The target was the head-to-tail stopper from Reyvirus, possibly a single domain of it.

Target sequence: MADGFAFPYMVQTYSTVLDSWYDGSTWQDIRDASVALRDTARRTAANTEKRIVYRVPGSTEYGRDSRESLHIVWQGKRVPDWLGQSVASN

Starting nanobody, numbered sequentially along the chain: QVQLQESGGGLVQPGGSLRLSCAASGDISSILIMGWYRQSPGKQRELVATINFQGITNHVYSVKGRFTISRENAKNAWYLQMNSLKPEDTGVYYCHALLLSGQFSWGQGTQVTVSS

The predicted pose of the binder on its target:
């Protein structure tokens, strides 16, 4: 059986009320995940923590609860313009 | 591409400490996440800790408070400081990188043995 997700990148937002991360959309690559993250940022409060994680199957501690994602690609409140893109636009 | 080389493994008594190093070469700017995995005898390889390019770290529950992943930007090197070592920490430790392309790069592994 394949050991990876077809769409391993996931956008998440943090709820201070629930003290937990909400799972959002999943993507094949960082560029698409970054576009989705920027769209999410437009729909949430400016101070909302948001992130892109990379999902890795097989870890009991990691894979049992999405709130405990251990492969944080990016996390913050303000999504930088360069995330998922190169300066040279290659 | 990225090449990874681990070092720092060895034999240590319970309660002791070791510091593993991972040196990276090649397209360093392509690294999204560096991590350490370990493989104990008779078990599958398991994640230990990760650090992203922002410096955000995560550790599995079994090593929290004892192990610390870190990065030295000037040397393109990553470290795993292992304190309060236990016999169950015994295994081969692998440095691992997730690249922008979605590909992984792995080191050759370094043996850590915790035995009284």
């Amino acid at each position: 059986m394949a050991d990876g997700f077809a769409f391993p990148y996931m956008v998440q937002t943090y709820s201070t009320v629930l003290d937990s991360w909400y799972d959002g959309s999943t993507w094949q690559d960082i560029r698409d995940a970054s576009v989705a993250l920027r769209d999410t940022a437009r729909r949430t409060a400016a101070n909302t923590e948001k992130r892109i994680v990379y999902r890795v199957p097989g870890s009991t501690e990691y894979g049992r609860d999405s709130r405990e994602s251990l492969h944080i690609v990016w996390q913050g409140k303000r999504v930088p313009d360069w995330l998922g893109q190169s300066v040279a636009s290659n | 591409q990225v090449q990874l080389q681990e070092s720092g493994g060895g034999l240590v008594q319970p309660g002791g400490s070791l510091r593993l190093s991972c040196a990276a070469s090649g397209d360093i700017s392509s690294i999204l996440i560096m991590g350490w995995y370990r493989q104990s005898p008779g078990k599958q390889r398991e994640l230990v800790a990760t650090i992203n390019f922002q410096g955000i770290t995560n550790h599995v529950y079994s090593v929290k408070g004892r192990f610390t992943i870190s990065r030295e930007n000037a040397k393109n090197a990553w470290y795993l400081q292992m304190n309060s070592l236990k016999p169950e920490d015994t295994g081969v430790y692998y440095c691992h990188a997730l690249l922008l392309s979605g590909q992984f790069s792995w080191g050759q592994g370094t043996q850590v043995t915790v035995s009284s």

All structures and outcomes here were predicted by computation, and none was measured experimentally.

The first variant, L32Y+Q54L, altered the binder's Leu32 in CDR1, which lay against target Val73, and Gln54 in CDR2, which rested on target Trp74 and hydrogen-bonded to the backbone of Gln75. The upshot was far weaker predicted binding, and the starting design remained the incumbent. No reliable pose emerged. Leucine cannot make the glutamine's side-chain hydrogen bond, and tyrosine needs more room than leucine, so either change could have been responsible.

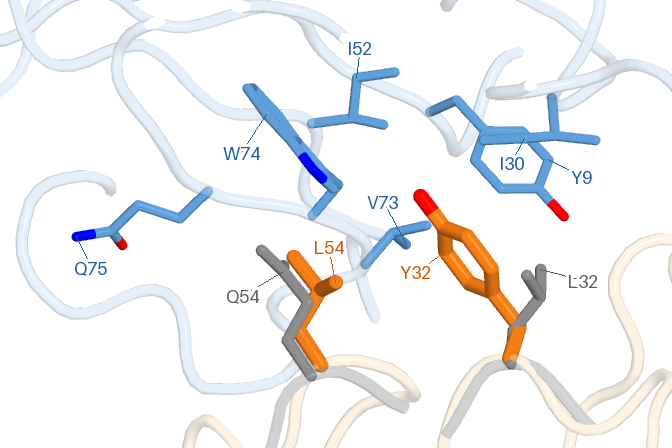
L32Y+Q54L is laid onto the earlier pose near target Val73, Trp74 and Gln75, with old side chains gray, new ones orange and target residues blue. Each close-up shows one of several predicted models, with close polar atoms joined by dashes; the text follows the consensus of the predictions, so the two can differ.

N58F replaced a CDR2 asparagine that leaned on target Leu70. For predicted binding it was likely a wash, and it was not kept. The phenylalanine only grazed Leu70, so its larger hydrophobic surface apparently went unused.

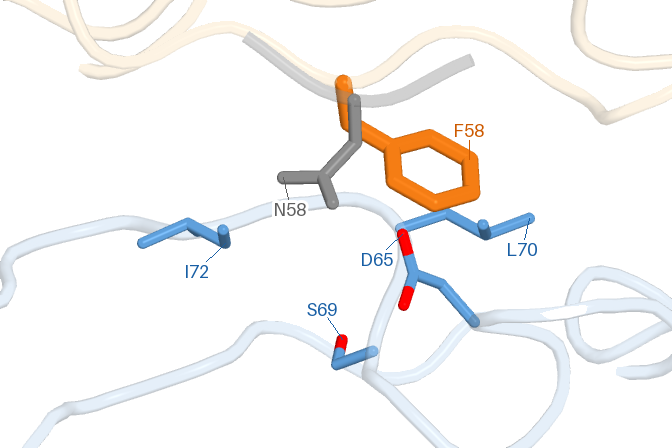
N58F is shown with target Ser69, Leu70 and Ile72.

F53Y added a hydroxyl to the CDR2 ring that sat against target Trp82. Carrying it, the nanobody was predicted to bind about as well as the incumbent, which stayed in place. Tyr53 preserved the Trp82 contact and also reached target Val87. The aromatic ring common to both residues probably supplied what mattered.

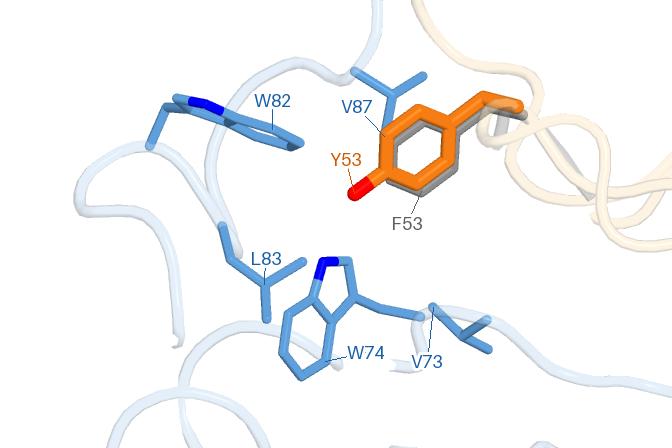
F53Y is shown with target Trp74, Trp82 and Val87.

I33L+S101N changed Ile33 in CDR1, which contacted target His71, Ile72 and Val73, and Ser101 in CDR3, which had no consistent partner. With the pair introduced, the modelled complex was tighter, and this variant became the incumbent. Leu33 merely brushed target Ile72 and Asn101 remained free, but the binder shifted. Its framework Leu47 left target Leu70 for Val56, its Thr50 traded a hydrogen bond to the Leu70 backbone for one to His71, and its Asn58 also met His71. The benefit may have come from this reseating, though neither change was tried alone.

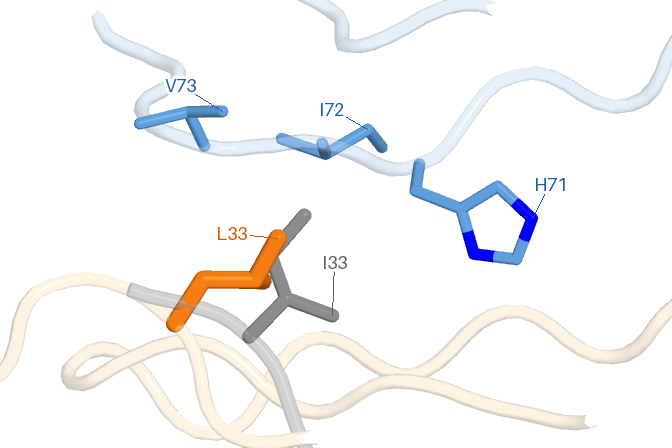
I33L is shown with target His71, Ile72 and Val73.

T50Y+I56M+N101Y involved two CDR2 residues, Thr50 with its hydrogen bond to target His71 and Ile56 beside target Ile72, along with the unengaged Asn101. According to the prediction, it bound far worse than the incumbent, and it was dropped. Tyr50 still touched His71 but bonded to the Ile72 backbone instead, and Met56 extended to target Gln75. Tyr101 reached target Asp29 and Arg31 and bonded to the Gln85 backbone. Meanwhile the pose moved, separating binder Leu47 from target Val56 and breaking binder Asn58's bond to the Leu70 backbone. The new contacts apparently could not repay that disruption.

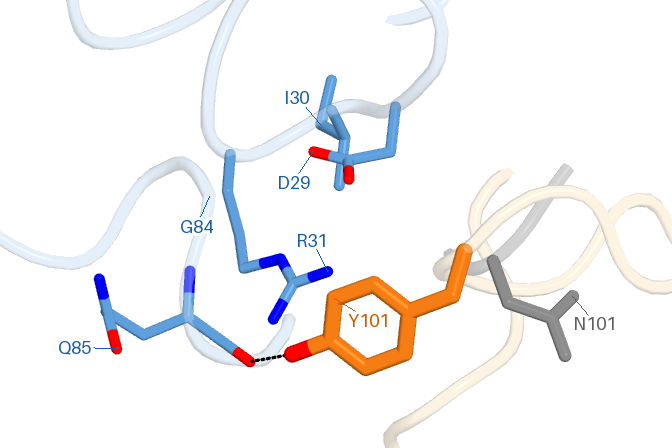
N101Y is shown with target Asp29, Arg31 and Gln85, the old binder laid onto the new pose.

F53L+G102T replaced Phe53, by then touching both target Trp74 and Trp82, and Gly102 in CDR3, which had no lasting contact. Set against the incumbent, its predicted binding was worse, and it was discarded. Leu53 retained only Trp82. Thr102 found target Tyr9, while binder Leu100 lost target Ser86. Leucine may cover two tryptophans less well than a ring does, but the loss of glycine's flexibility could also have hurt.

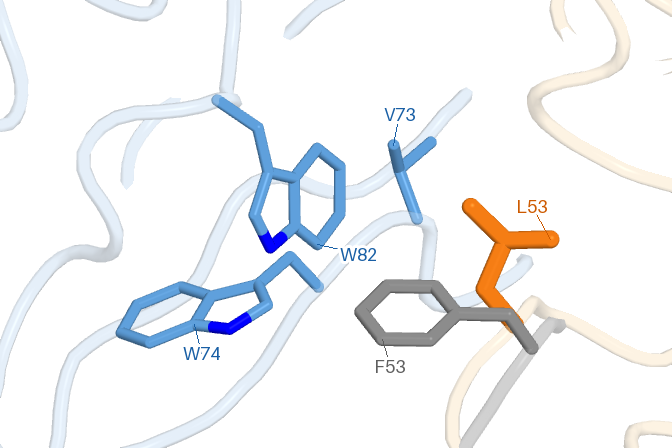
F53L is shown with target Val73, Trp74 and Trp82.

Q54L was then tried alone, removing the glutamine that lay on target Trp74 and bonded to the Gln75 backbone. The result was far weaker predicted binding, so the glutamine stayed. Again the binder had no dependable pose. Leucine is similar in size but has no amide, which suggested that the hydrogen bond was an important anchor. This change could have sufficed to explain the first variant's result.

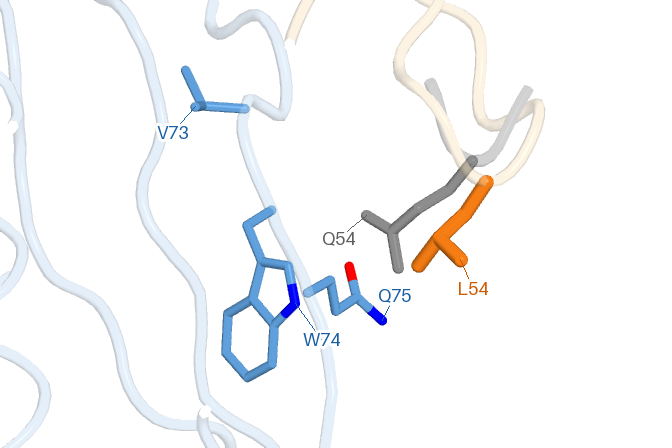
Q54L is shown with target Val73, Trp74 and Gln75.

L33Y put an aromatic ring where binder Leu33 made only glancing contact with target Ile72. In the prediction it was a major setback, and it was rejected. Tyr33 contacted target Tyr54 and His71 and hydrogen-bonded to the latter. However, the binder moved, its Thr50 lost its own bond to His71, and its Leu47 and Asn52 came away from target Val56 and Val73, respectively. The ring probably made room for itself at its neighbours' expense.

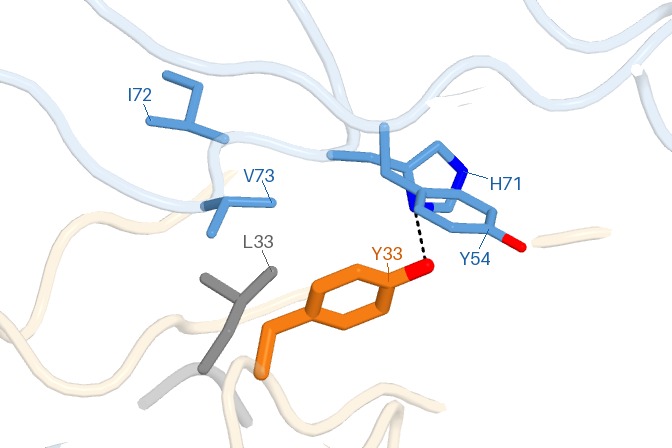
L33Y is shown with target Tyr54, His71, Ile72 and Val73.

L100R exchanged a CDR3 leucine that rested against target Ser86. Carrying it, the nanobody was predicted to be a stronger binder, and it became the incumbent. Arg100 lay against target Trp82, and the pose adjusted so that binder Leu33 met target Val73, binder Tyr61 met Arg67 and binder Leu98 met Ile30. Arginine's long chain and flat, charged tip suit a tryptophan ring, possibly through a cation–π interaction, although the added contacts elsewhere may have contributed too.

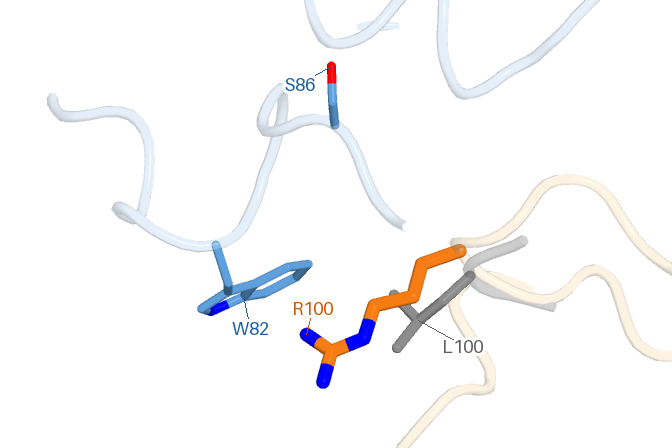
L100R is shown with target Trp82 and Ser86.

N58Q lengthened binder Asn58, which now bonded to the backbones of target Leu70 and Ile72 and lay against Leu70 and His71. With that one extra methylene, the modelled complex was far weaker, and the change was not kept. Gln58 preserved the backbone bonds and reached target Tyr62, but the binder was displaced. Despite some new contacts, its Leu32 lost target Trp82, its Leu33 lost Val73 and its Leu47 lost Val56. Holding the same bonds with a longer side chain probably pushed the rest out of register. Phenylalanine had been tolerated here, but in an earlier pose without those bonds.

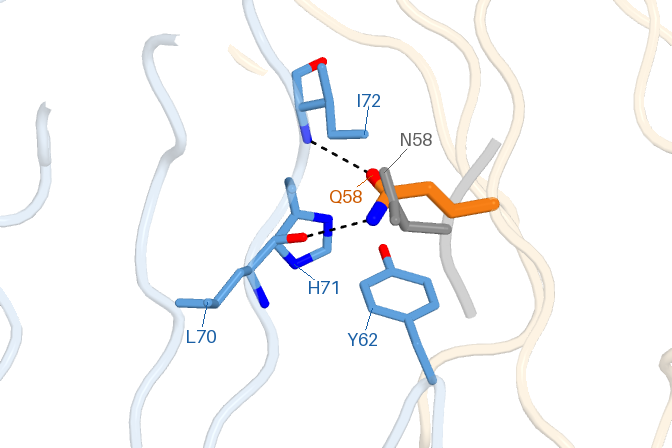
N58Q is shown with target Tyr62, Leu70, His71 and Ile72.

R100L+N101S restored two original CDR3 residues, replacing Arg100 on target Trp82 and Asn101 at the fringe of target Arg31. According to the prediction, it bound worse, and the incumbent stood. Leu100 turned to target Gln85 and Ser86, and Ser101 had no steady partner. The shifted binder picked up other contacts but lost those of its Leu32 with target Trp82, Leu33 with Val73 and Tyr61 with Arg67. Since this largely undid the effects of L100R, losing the arginine was the likelier cause.

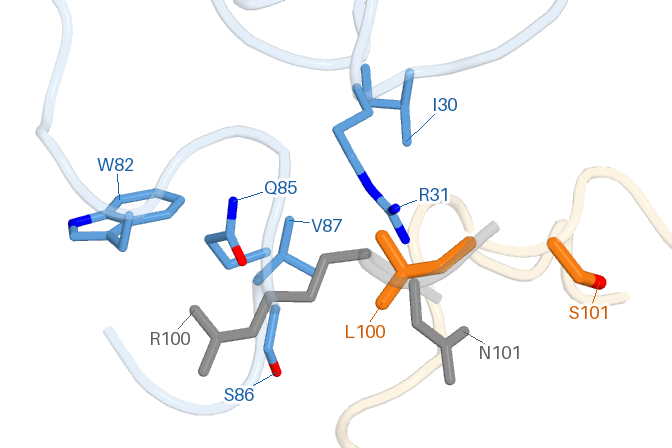
R100L+N101S is shown with target Arg31, Trp82, Gln85 and Ser86.

L33I+T50Y+N101T changed the binder's Leu33 on target Val73, Thr50 bonded to His71, and Asn101 just within reach of Arg31. Compared with the incumbent, its predicted binding was far worse, and it was set aside. Ile33 touched His71 and Val73, Thr101 skimmed target Val87, and Tyr50 again bonded to the Ile72 backbone in place of His71. As in the earlier T50Y variant, the pose moved, binder Leu47 lost target Val56 and binder Asn58 lost its bond to Leu70. The repetition cast suspicion on tyrosine's bulk at position 50 without isolating it.

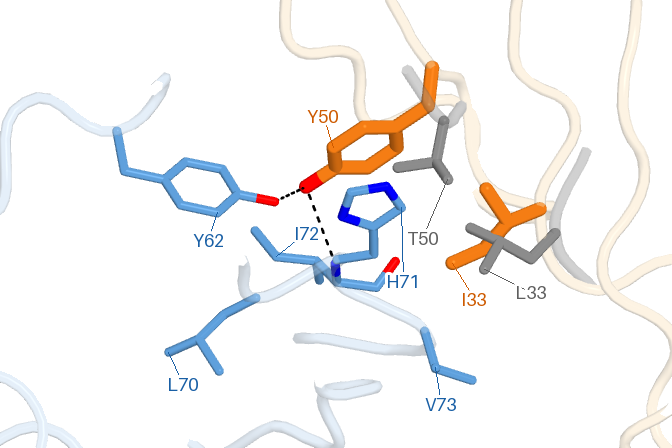
T50Y and L33I are shown with target Leu70, His71, Ile72 and Val73.

L32F+N52Y enlarged Leu32, which nestled among target Ile30, Val73 and Trp82, and Asn52 in CDR2, which bonded to the backbones of target Ile72 and Val73. The outcome was far weaker predicted binding, and neither change was retained. The binder adopted a different pose, with Phe32 only grazing target Tyr9 and Val73. Tyr52 bonded to Val73 and touched Trp82, but the Ile72 bond was gone. Either ring may have been too large for a site that fitted a compact residue.

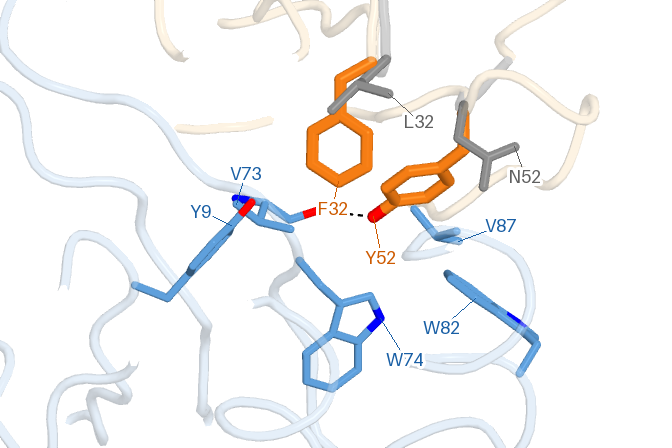
N52Y and L32F are shown with target Tyr9, Val73 and Trp82, the old binder laid onto the new pose.

S30R+H59F+F104E altered Ser30 in CDR1 and Phe104 in CDR3, neither then in steady contact, and His59 in CDR2, which lightly touched target His71. The combination was likely an improvement in predicted binding, and it became the incumbent. Arg30 found no regular partner, Phe59 brushed target Ser69 and His71, and Glu104 brushed target Met1. These faint contacts did not explain the gain, and no single change could be credited.

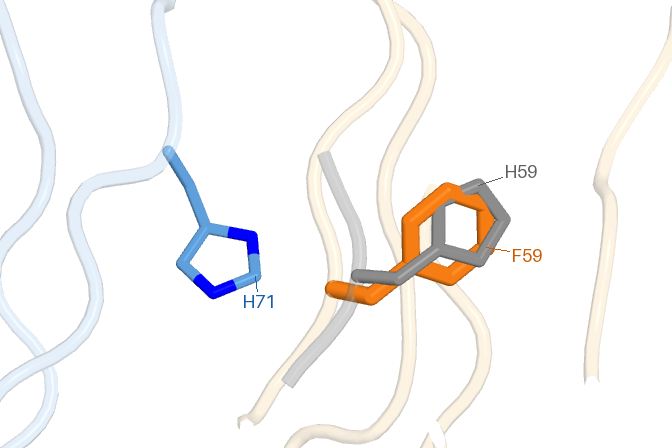
H59F is shown with target His71.

N101S alone shortened the CDR3 residue that skimmed target Arg31. Carrying it, the nanobody was predicted to bind much like the incumbent, so Asn101 stayed. Serine made the same marginal contact. This indifference suggested that I33L had driven the earlier gain from I33L+S101N, and R100L the loss from R100L+N101S, although the backgrounds differed.

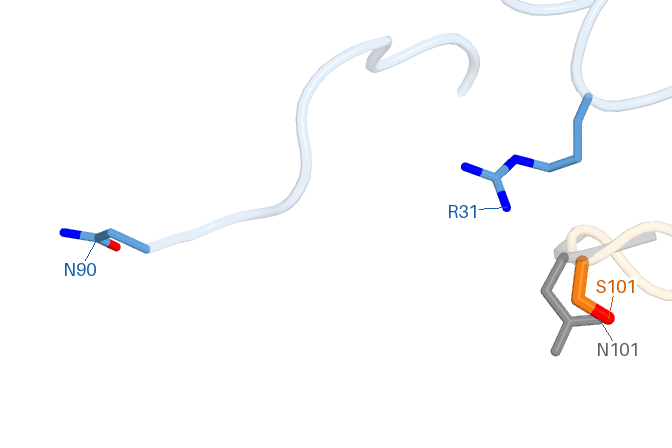
N101S is shown with target Arg31 and Asn90.

R30S+F59H+E104I replaced the binder's unpartnered Arg30, Phe59 at the edge of target Ser69 and His71, and Glu104 near target Met1. With these introduced, the modelled complex was weaker, and they were not adopted. Ser30 stayed free, His59 kept the same light contacts, Ile104 had none that lasted, and binder Tyr61 lost target Glu68. The result supported the incumbent's trio as a group, but the contacts did not reveal which member mattered.

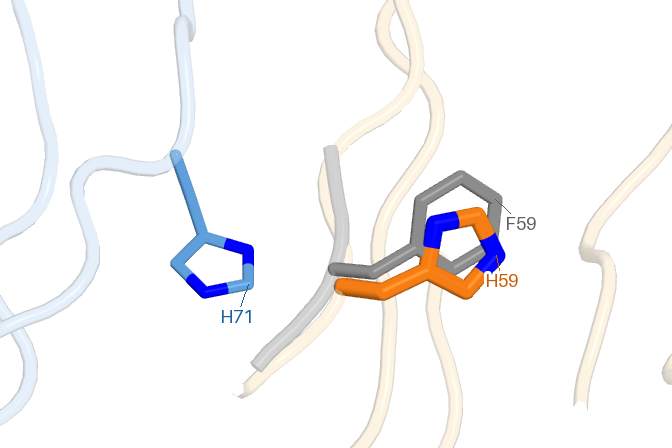
F59H is shown with target His71.

R30S+N58T again removed Arg30, this time together with Asn58 and its bonds to the backbones of target Leu70 and Ile72. According to the prediction, it bound worse than the incumbent, which was retained. Ser30 had no steady contact, and Thr58 touched only target His71, while binder Glu88 newly met target Tyr62. The missing backbone bonds were a plausible cause, but R30S appeared in both of these weaker variants and could not be excluded.

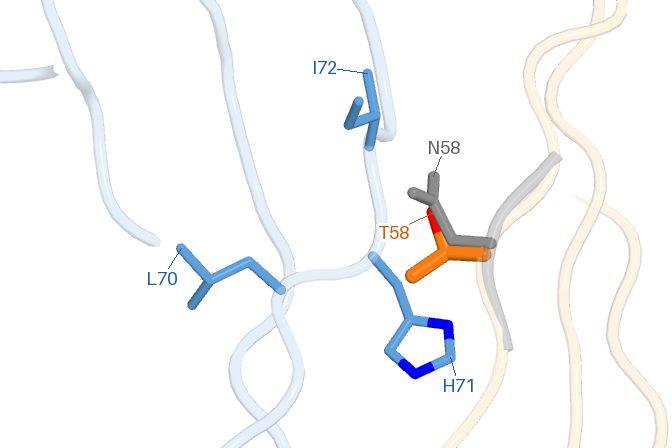
N58T is shown with target Leu70, His71 and Ile72.

The best design overall carried S30R+I33L+H59F+L100R+S101N+F104E. It was predicted to bind far better than the starting nanobody, with a confidently modelled interface.

Final sequence: QVQLQESGGGLVQPGGSLRLSCAASGDISRILLMGWYRQSPGKQRELVATINFQGITNFVYSVKGRFTISRENAKNAWYLQMNSLKPEDTGVYYCHALLRNGQESWGQGTQVTVSS

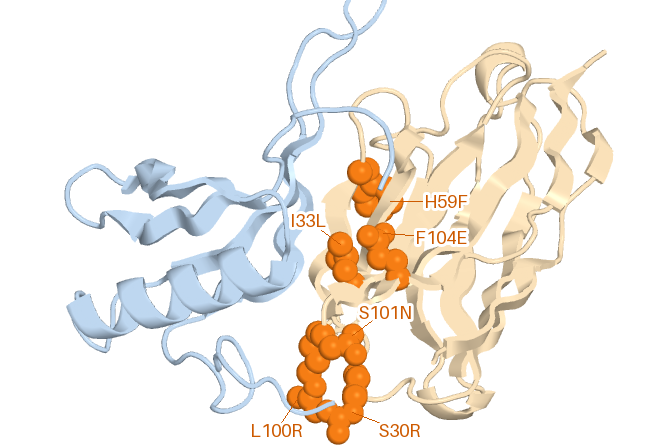
The whole final complex is shown with the target pale blue, the binder pale orange and the side chains that differ from the start as orange spheres.

The predictions favored a binder that read the target strand from Leu70 to Gln75 with precisely sized polar side chains. Binder Asn52 and Asn58 bonded to its backbone, Thr50 bonded to His71, and Gln54 bonded to the Gln75 backbone. Single changes supported Gln54 and Asn58 most directly.

Around that strand, they favored moderate aliphatic residues, with binder Leu32 among target Ile30, Val73, Trp82 and Leu83, Leu33 on Val73, and Leu47 against Tyr54, Val56 and His71. Target Trp82 was best served by arginine at binder position 100 and, probably, phenylalanine or tyrosine at 53. Binder Tyr61, along the target's Asp65 to Ser69 stretch, and Leu98, against Tyr9 and Ile30, extended the interface but were never varied. Arg30, Phe59 and Glu104 were favored as a set for unclear reasons, while binder position 101 accepted serine or asparagine equally.

The predictions argued against leucine at binder position 54, glutamine at 58 and tyrosine at 33, and, from combined changes only, against aromatic rings at 32, 50 and 52. New contacts tended not to pay when they moved the binder and cost it those it already had, especially that of its Leu47 with target Val56.